# Shaping a nanobody against a STAS/SEC14 domain protein

The target, a STAS/SEC14 domain-containing protein from Alphaproteobacteria: MKHAGFEIEIDRDRDILTLRYVGTLTFDVAQRALETCFSDPAVTASTLVLLDTTSAHVHEIDVSWLRRYQAYKDARGYPPQLTALVVSRYEGNQLLGQLWAAMRAMKTPESAGVFTDEQAAIDWLLERRVTPMSATMSA

The starting binder, a nanobody: QVQLVESGGGLVQPGRSLRLSCAASGYTGKILYMAWYRQAPGKQRELVASIVGESFTMYADSVKGRFTISRDNGKNTVYLQMNSLKPEDTAVYYCNVGAPQYWGQGTQVTVSS

Structure prediction before any mutation:
Amino acid sequence: MKHAGFEIEIDRDRDILTLRYVGTLTFDVAQRALETCFSDPAVTASTLVLLDTTSAHVHEIDVSWLRRYQAYKDARGYPPQLTALVVSRYEGNQLLGQLWAAMRAMKTPESAGVFTDEQAAIDWLLERRVTPMSATMSA
Amino acid sequence: QVQLVESGGGLVQPGRSLRLSCAASGYTGKILYMAWYRQAPGKQRELVASIVGESFTMYADSVKGRFTISRDNGKNTVYLQMNSLKPEDTAVYYCNVGAPQYWGQGTQVTVSS
Repeated sequence: MKHAGFEIEIDRDRDILTLRYVGTLTFDVAQRALETCFSDPAVTASTLVLLDTTSAHVHEIDVSWLRRYQAYKDARGYPPQLTALVVSRYEGNQLLGQLWAAMRAMKTPESAGVFTDEQAAIDWLLERRVTPMSATMSA
Repeated sequence: QVQLVESGGGLVQPGRSLRLSCAASGYTGKILYMAWYRQAPGKQRELVASIVGESFTMYADSVKGRFTISRDNGKNTVYLQMNSLKPEDTAVYYCNVGAPQYWGQGTQVTVSS
């Protein structure tokens, strides 16, 4: 079911949550999306996240907004999750996505990727789930 | 296709400096995110510094004030200036670009008397 400003799908076989923002991505929309996602018992710290902003207007988002967003997640105790962000091809949107990923990396290294192709994002999520530290151990 | 080549590592005495370089090739266009990670024996790989766009930089607390990340404008080359080196900085240093991430082979930095 559509929500105001976002859509949610859960693929239980792959443990992938798809969150798609639609229209102006305000802080209120993002806050409601987080609350909706983390209220679902199928969503855990190991859930892979496909985050799609290609149909969103992100002109309100800057460094201050991203810091506020992270502070909100921290205050609510929302766990970090491996997340692939799909952005539009516009250079400003790609730069903003890379800023978001860099801020994530300071707290949760290697937990974020930024893509302009949804299938590449999904492939990356699945590959990252199966190549943890155990994949580098010798027999 | 995309290749990252690190250079500038070595053995130095405590208190000295090193400058690491990483050149990316095989990438079409400008890389917007470039970073340095390090991994000491028996430890997890950790982020040291990152740069987004031309000048937005972030640092791990353990290196703030001692290390400086920078890049050449118009090139896909990133640098790490490491001043006031300590034995605790001993590690293999990896160049990273993306996301999605591409990794270099690493360059050894050893700080020892």

The site spans a helical stretch of the target, including Gln98, Leu99, Ala102, Met103 and Met106, and extends to loop residue Glu110, strand residue Phe115 and nearby Trp124. The binder meets it with all three CDR loops and part of its framework. Numbering is sequential along each chain, not by antibody convention.

Every structure and every effect on binding described here comes from computation rather than experiment.

## Round 1

Problem: What does M58W, in the binder's CDR2, do?

Solution: It is predicted to be harmful. Met58 rests against the target's Ala102, Met103 and Met106, whereas the tryptophan variant cannot be placed reliably. The rigid rings may be too bulky here. Methionine stays.

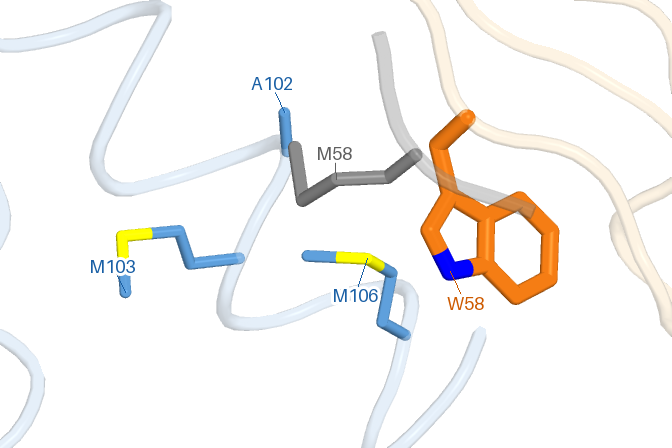
M58W beside target Ala102, Met103 and Met106, with the old side chain gray, the new one orange and target residues blue. The close-ups each come from a single predicted structure, whose polar contacts are dashed; the text follows the consensus of the predictions, so the two can differ.

## Round 2

Problem: How does P100V fare in CDR3?

Solution: Predicted binding is improved, making this the running best. Proline touches the target's Phe115 and Trp124; valine keeps Trp124 and exchanges Phe115 for Glu110. Binder Gln101 gains a hydrogen bond to the backbone of target Val114, although binder Leu32 and Ala99 lose their contacts with target Gln98. Removing proline's ring plausibly lets the loop resettle.

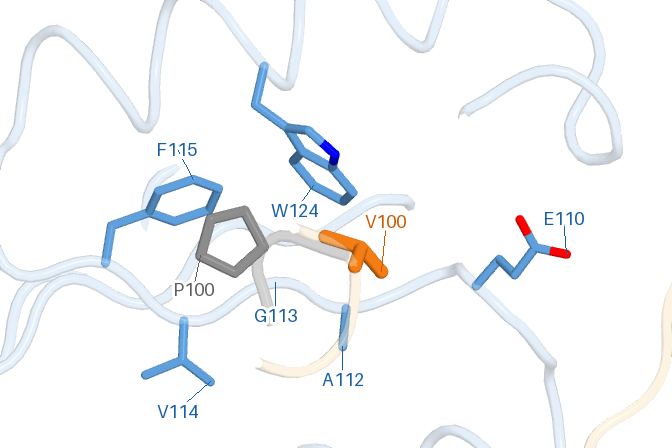
P100V with target Glu110, Ala112, Gly113, Val114, Phe115 and Trp124.

## Round 3

Problem: What follows from V52T in CDR2?

Solution: It scores far below the running best and is dropped. Val52 nestles against the target's Gln98 and Leu99; threonine yields no dependable pose. The two have similar shapes, so the polar hydroxyl is the likely trouble.

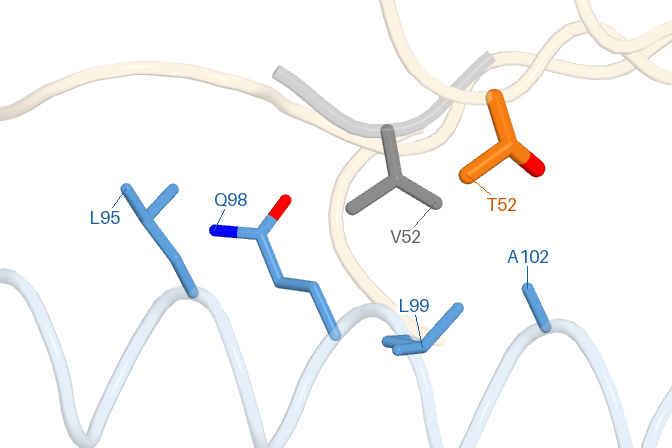
V52T with target Leu95, Gln98, Leu99 and Ala102.

## Round 4

Problem: How do S50A and G53A work together in CDR2?

Solution: The pair is predicted to be very harmful and is discarded. Ser50 grazes target Ala102 and Gly53 grazes target Leu95, but neither alanine holds a contact. Binder Val52 also loses target Gln98, and binder Trp103 loses target Glu110. Either swap could be responsible.

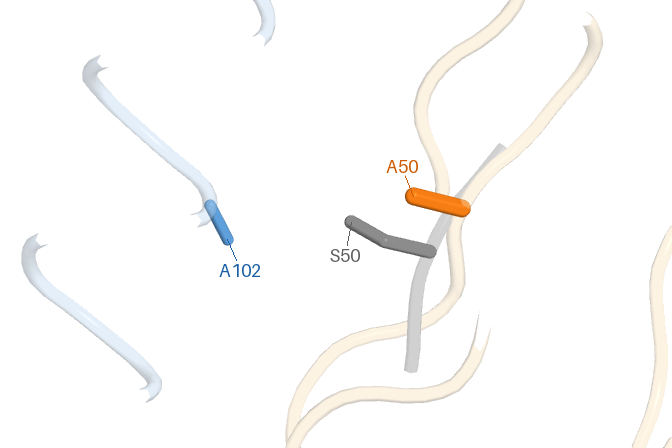
S50A beside target Ala102.

## Round 5

Problem: What is the effect of G98N in the binder's CDR3?

Solution: It is predicted to be helpful and joins the running best. Glycine and asparagine both merely brush the target's Gln98, so the contacts leave the gain unexplained.

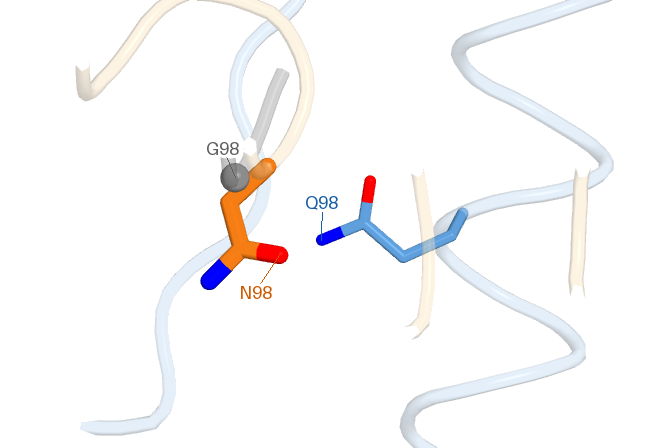
G98N beside target Gln98.

## Round 6

Problem: What happens when CDR2 takes S50T and V52L?

Solution: Predicted binding is sharply reduced, and neither is kept. Thr50 skims target Ala102 as serine does, and Leu52 meets target Gln98 and Leu99 as valine does. The added bulk may fit poorly, but these unchanged contacts identify no cause.

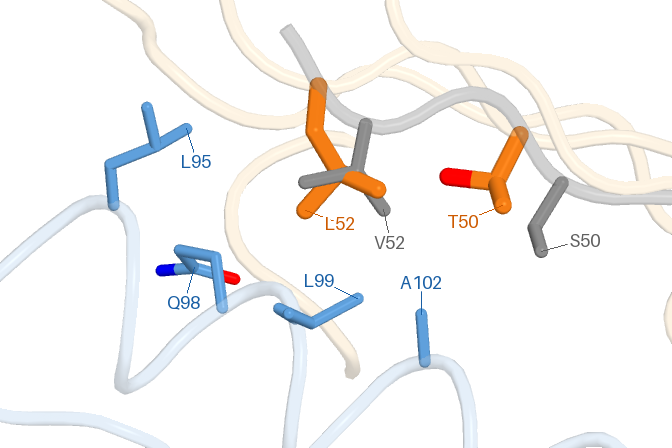
V52L and S50T with target Leu95, Gln98, Leu99 and Ala102.

## Round 7

Problem: Where does Q101D, in CDR3, leave the design?

Solution: It scores far below the running best, so glutamine stays. Gln101 lies against target Phe115 and bonds to the Val114 backbone; with aspartate, the pose is uncertain. A shorter, charged side chain may suit this aromatic neighbor poorly.

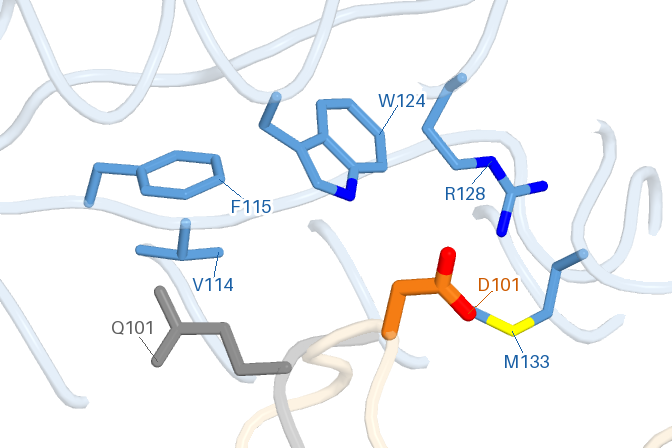
Q101D, laid onto the earlier design's pose, with target Val114, Phe115, Trp124, Arg128 and Met133.

## Round 8

Problem: What comes of G53P in CDR2?

Solution: This swap is predicted to be very harmful and is set aside. Gly53 only grazes target Leu95, yet proline leaves no reliable pose. Glycine may permit a backbone shape the loop needs, which would also fit round 4.

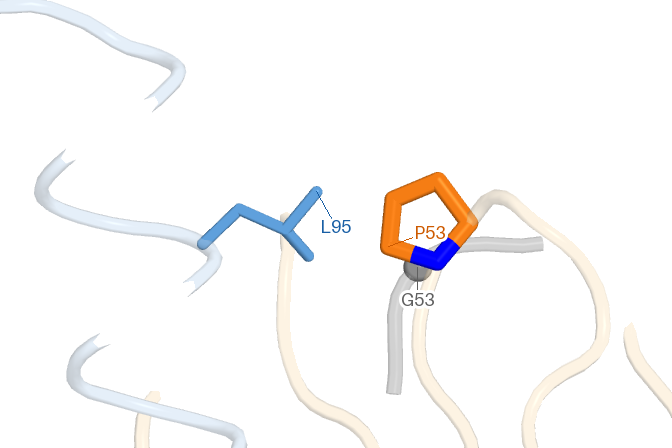
G53P beside target Leu95.

## Round 9

Problem: How does CDR2 respond to V52A?

Solution: Predicted binding is greatly reduced, so valine remains. Its packing against target Gln98 and Leu99 gives way to an uncertain pose. Alanine is nonpolar but probably too small to fill the space.

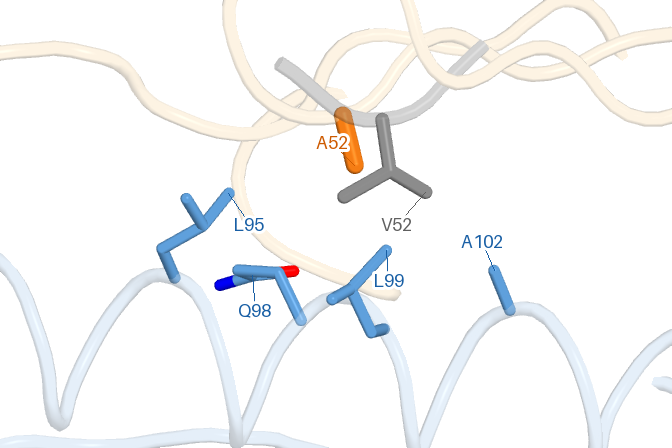
V52A with target Leu95, Gln98, Leu99 and Ala102.

## Round 10

Problem: What about V52D at the same position?

Solution: It scores far below the running best and is dropped. Valine's contacts with target Gln98 and Leu99 are replaced by no trustworthy pose. Burying a charge against leucine is probably costly.

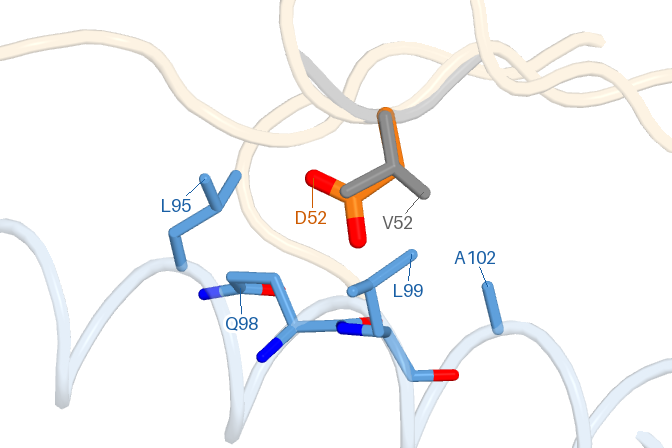
V52D, laid onto the earlier design's pose, with target Leu95, Gln98, Leu99 and Ala102.

## Round 11

Problem: What does V100T do in CDR3?

Solution: Predicted binding is essentially unchanged, and valine is retained. Threonine keeps the contact with target Glu110, loses Trp124 and hydrogen-bonds to the Ala112 backbone. The new bond may offset the lost packing.

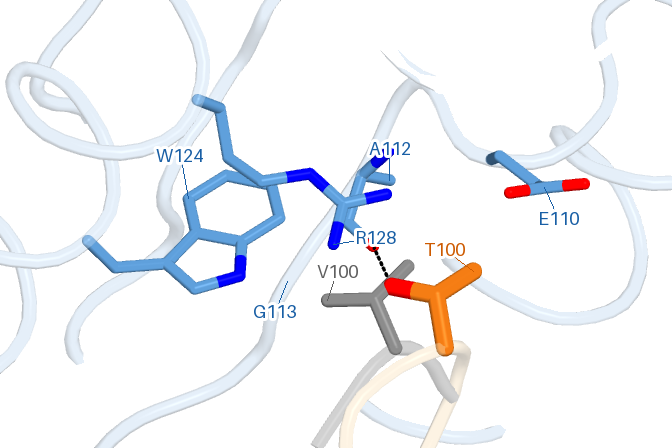
V100T with target Glu110, Ala112, Gly113, Trp124 and Arg128.

## Round 12

Problem: How do M58Y in CDR2 and Q101R in CDR3 combine?

Solution: Together they are predicted to be very harmful, and both are discarded. Met58 sits on the target's Ala102, Met103 and Met106, and Gln101 on its Phe115, but the variant has no convincing pose. Both swaps echo earlier losses, a ring at 58 and a charge at 101, though their shares cannot be separated.

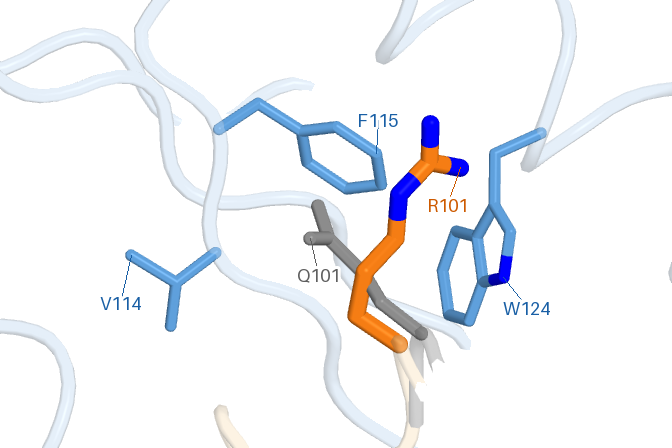
Q101R with target Val114, Phe115 and Trp124.

## Round 13

Problem: What results from Y33R in CDR1?

Solution: Predicted binding is reduced, so tyrosine stays. Arginine touches target Gln98 and Ala102 just as tyrosine does, but binder Val100 loses target Glu110. A charge may be ill suited to this uncharged patch.

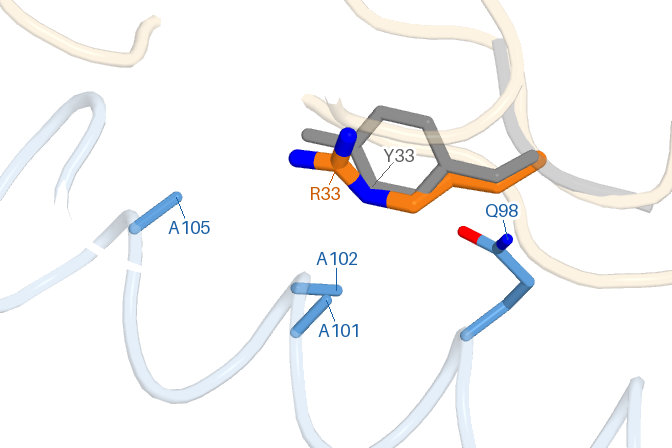
Y33R with target Gln98, Ala101, Ala102 and Ala105.

## Round 14

Problem: What do S50N and M58L bring to CDR2?

Solution: The pair scores far above the running best and takes its place. Where serine only skims target Ala102, Asn50 packs against it and hydrogen-bonds to its backbone. Leu58 preserves methionine's nonpolar contacts with target Ala102, Met103 and Met106. The new bond is an appealing explanation, but neither swap is tested alone.

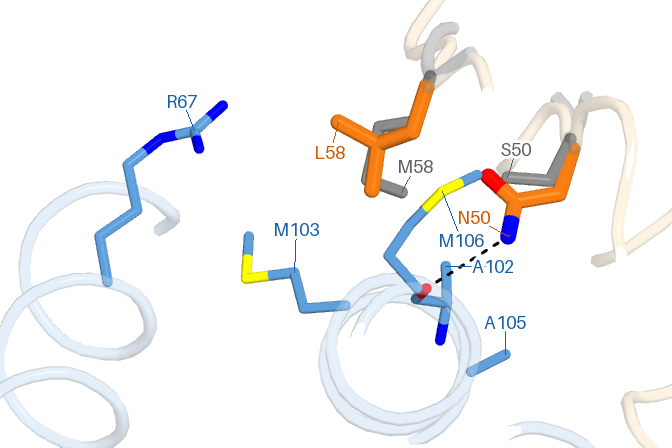
M58L and S50N with target Arg67, Ala102, Met103, Ala105 and Met106.

## Round 15

Problem: How does Y33R fare on this running best?

Solution: It is again predicted to be harmful and is dropped. Arginine retains tyrosine's contacts with target Gln98 and Ala102, and binder Asn98 now packs against target Gln98. However, binder Tyr37 loses target Glu110, and binder Gln101 loses its bond to target Val114. Arginine seems to disturb the interface beyond its own patch.

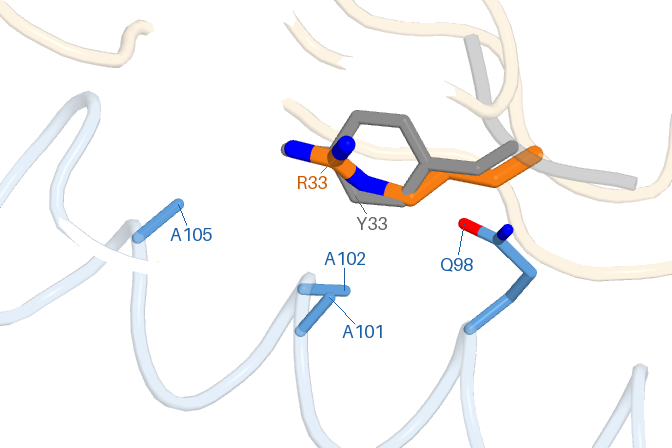
Y33R with target Gln98, Ala101, Ala102 and Ala105.

## Round 16

Problem: What happens with Y33Q in CDR1 and Y59L in CDR2?

Solution: The pair is predicted to be harmless, but without a gain it is not kept. Gln33 holds target Gln98 and releases Ala102, while Leu59 brushes target Met106 as tyrosine does. Binder Leu32 gains target Glu91, and binder Asn98 hydrogen-bonds to target Gln98. Meanwhile, binder Tyr37 loses target Glu110, and binder Asn50 and Gln101 lose their bonds to the target backbone. These changes may roughly cancel.

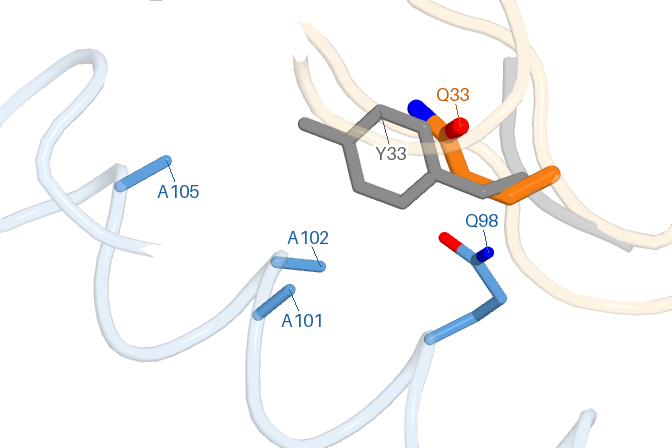
Y33Q with target Gln98, Ala101, Ala102 and Ala105.

## The resulting design

The best design overall comes from round 14 and carries S50N, M58L, G98N and P100V. It scores far above the start, with a confidently predicted interface.

Its sequence: QVQLVESGGGLVQPGRSLRLSCAASGYTGKILYMAWYRQAPGKQRELVANIVGESFTLYADSVKGRFTISRDNGKNTVYLQMNSLKPEDTAVYYCNVNAVQYWGQGTQVTVSS

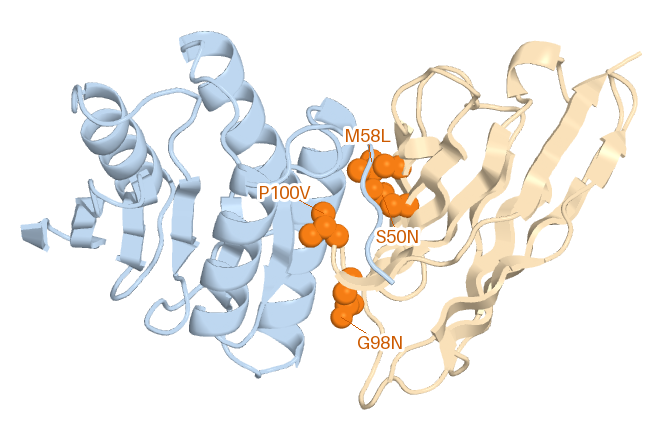
The final complex, with the target pale blue, the binder pale orange and side chains that differ from the start as orange spheres.

## What this target wants

Along the target's helical stretch, the predictions favor snug nonpolar packing: binder Val52 on Gln98 and Leu99, Phe56 on Val63, Leu99 and Met103, and Leu58 on Ala102, Met103 and Met106. Leu58 is favored together with Asn50, which bonds to the target's Ala102 backbone.

In CDR3, they favor valine or threonine at 100, Gln101 beside target Val114 and Phe115, and asparagine over glycine at 98. Binder Lys30 and Arg45 form modelled salt bridges with target Glu91 and Glu110, respectively, though neither position is tested.

The predictions argue for keeping Val52 and Gly53, and against arginine at 33, aspartate at 101 and tryptophan at 58. Tyrosine at 58 and arginine at 101 are disfavored as a pair.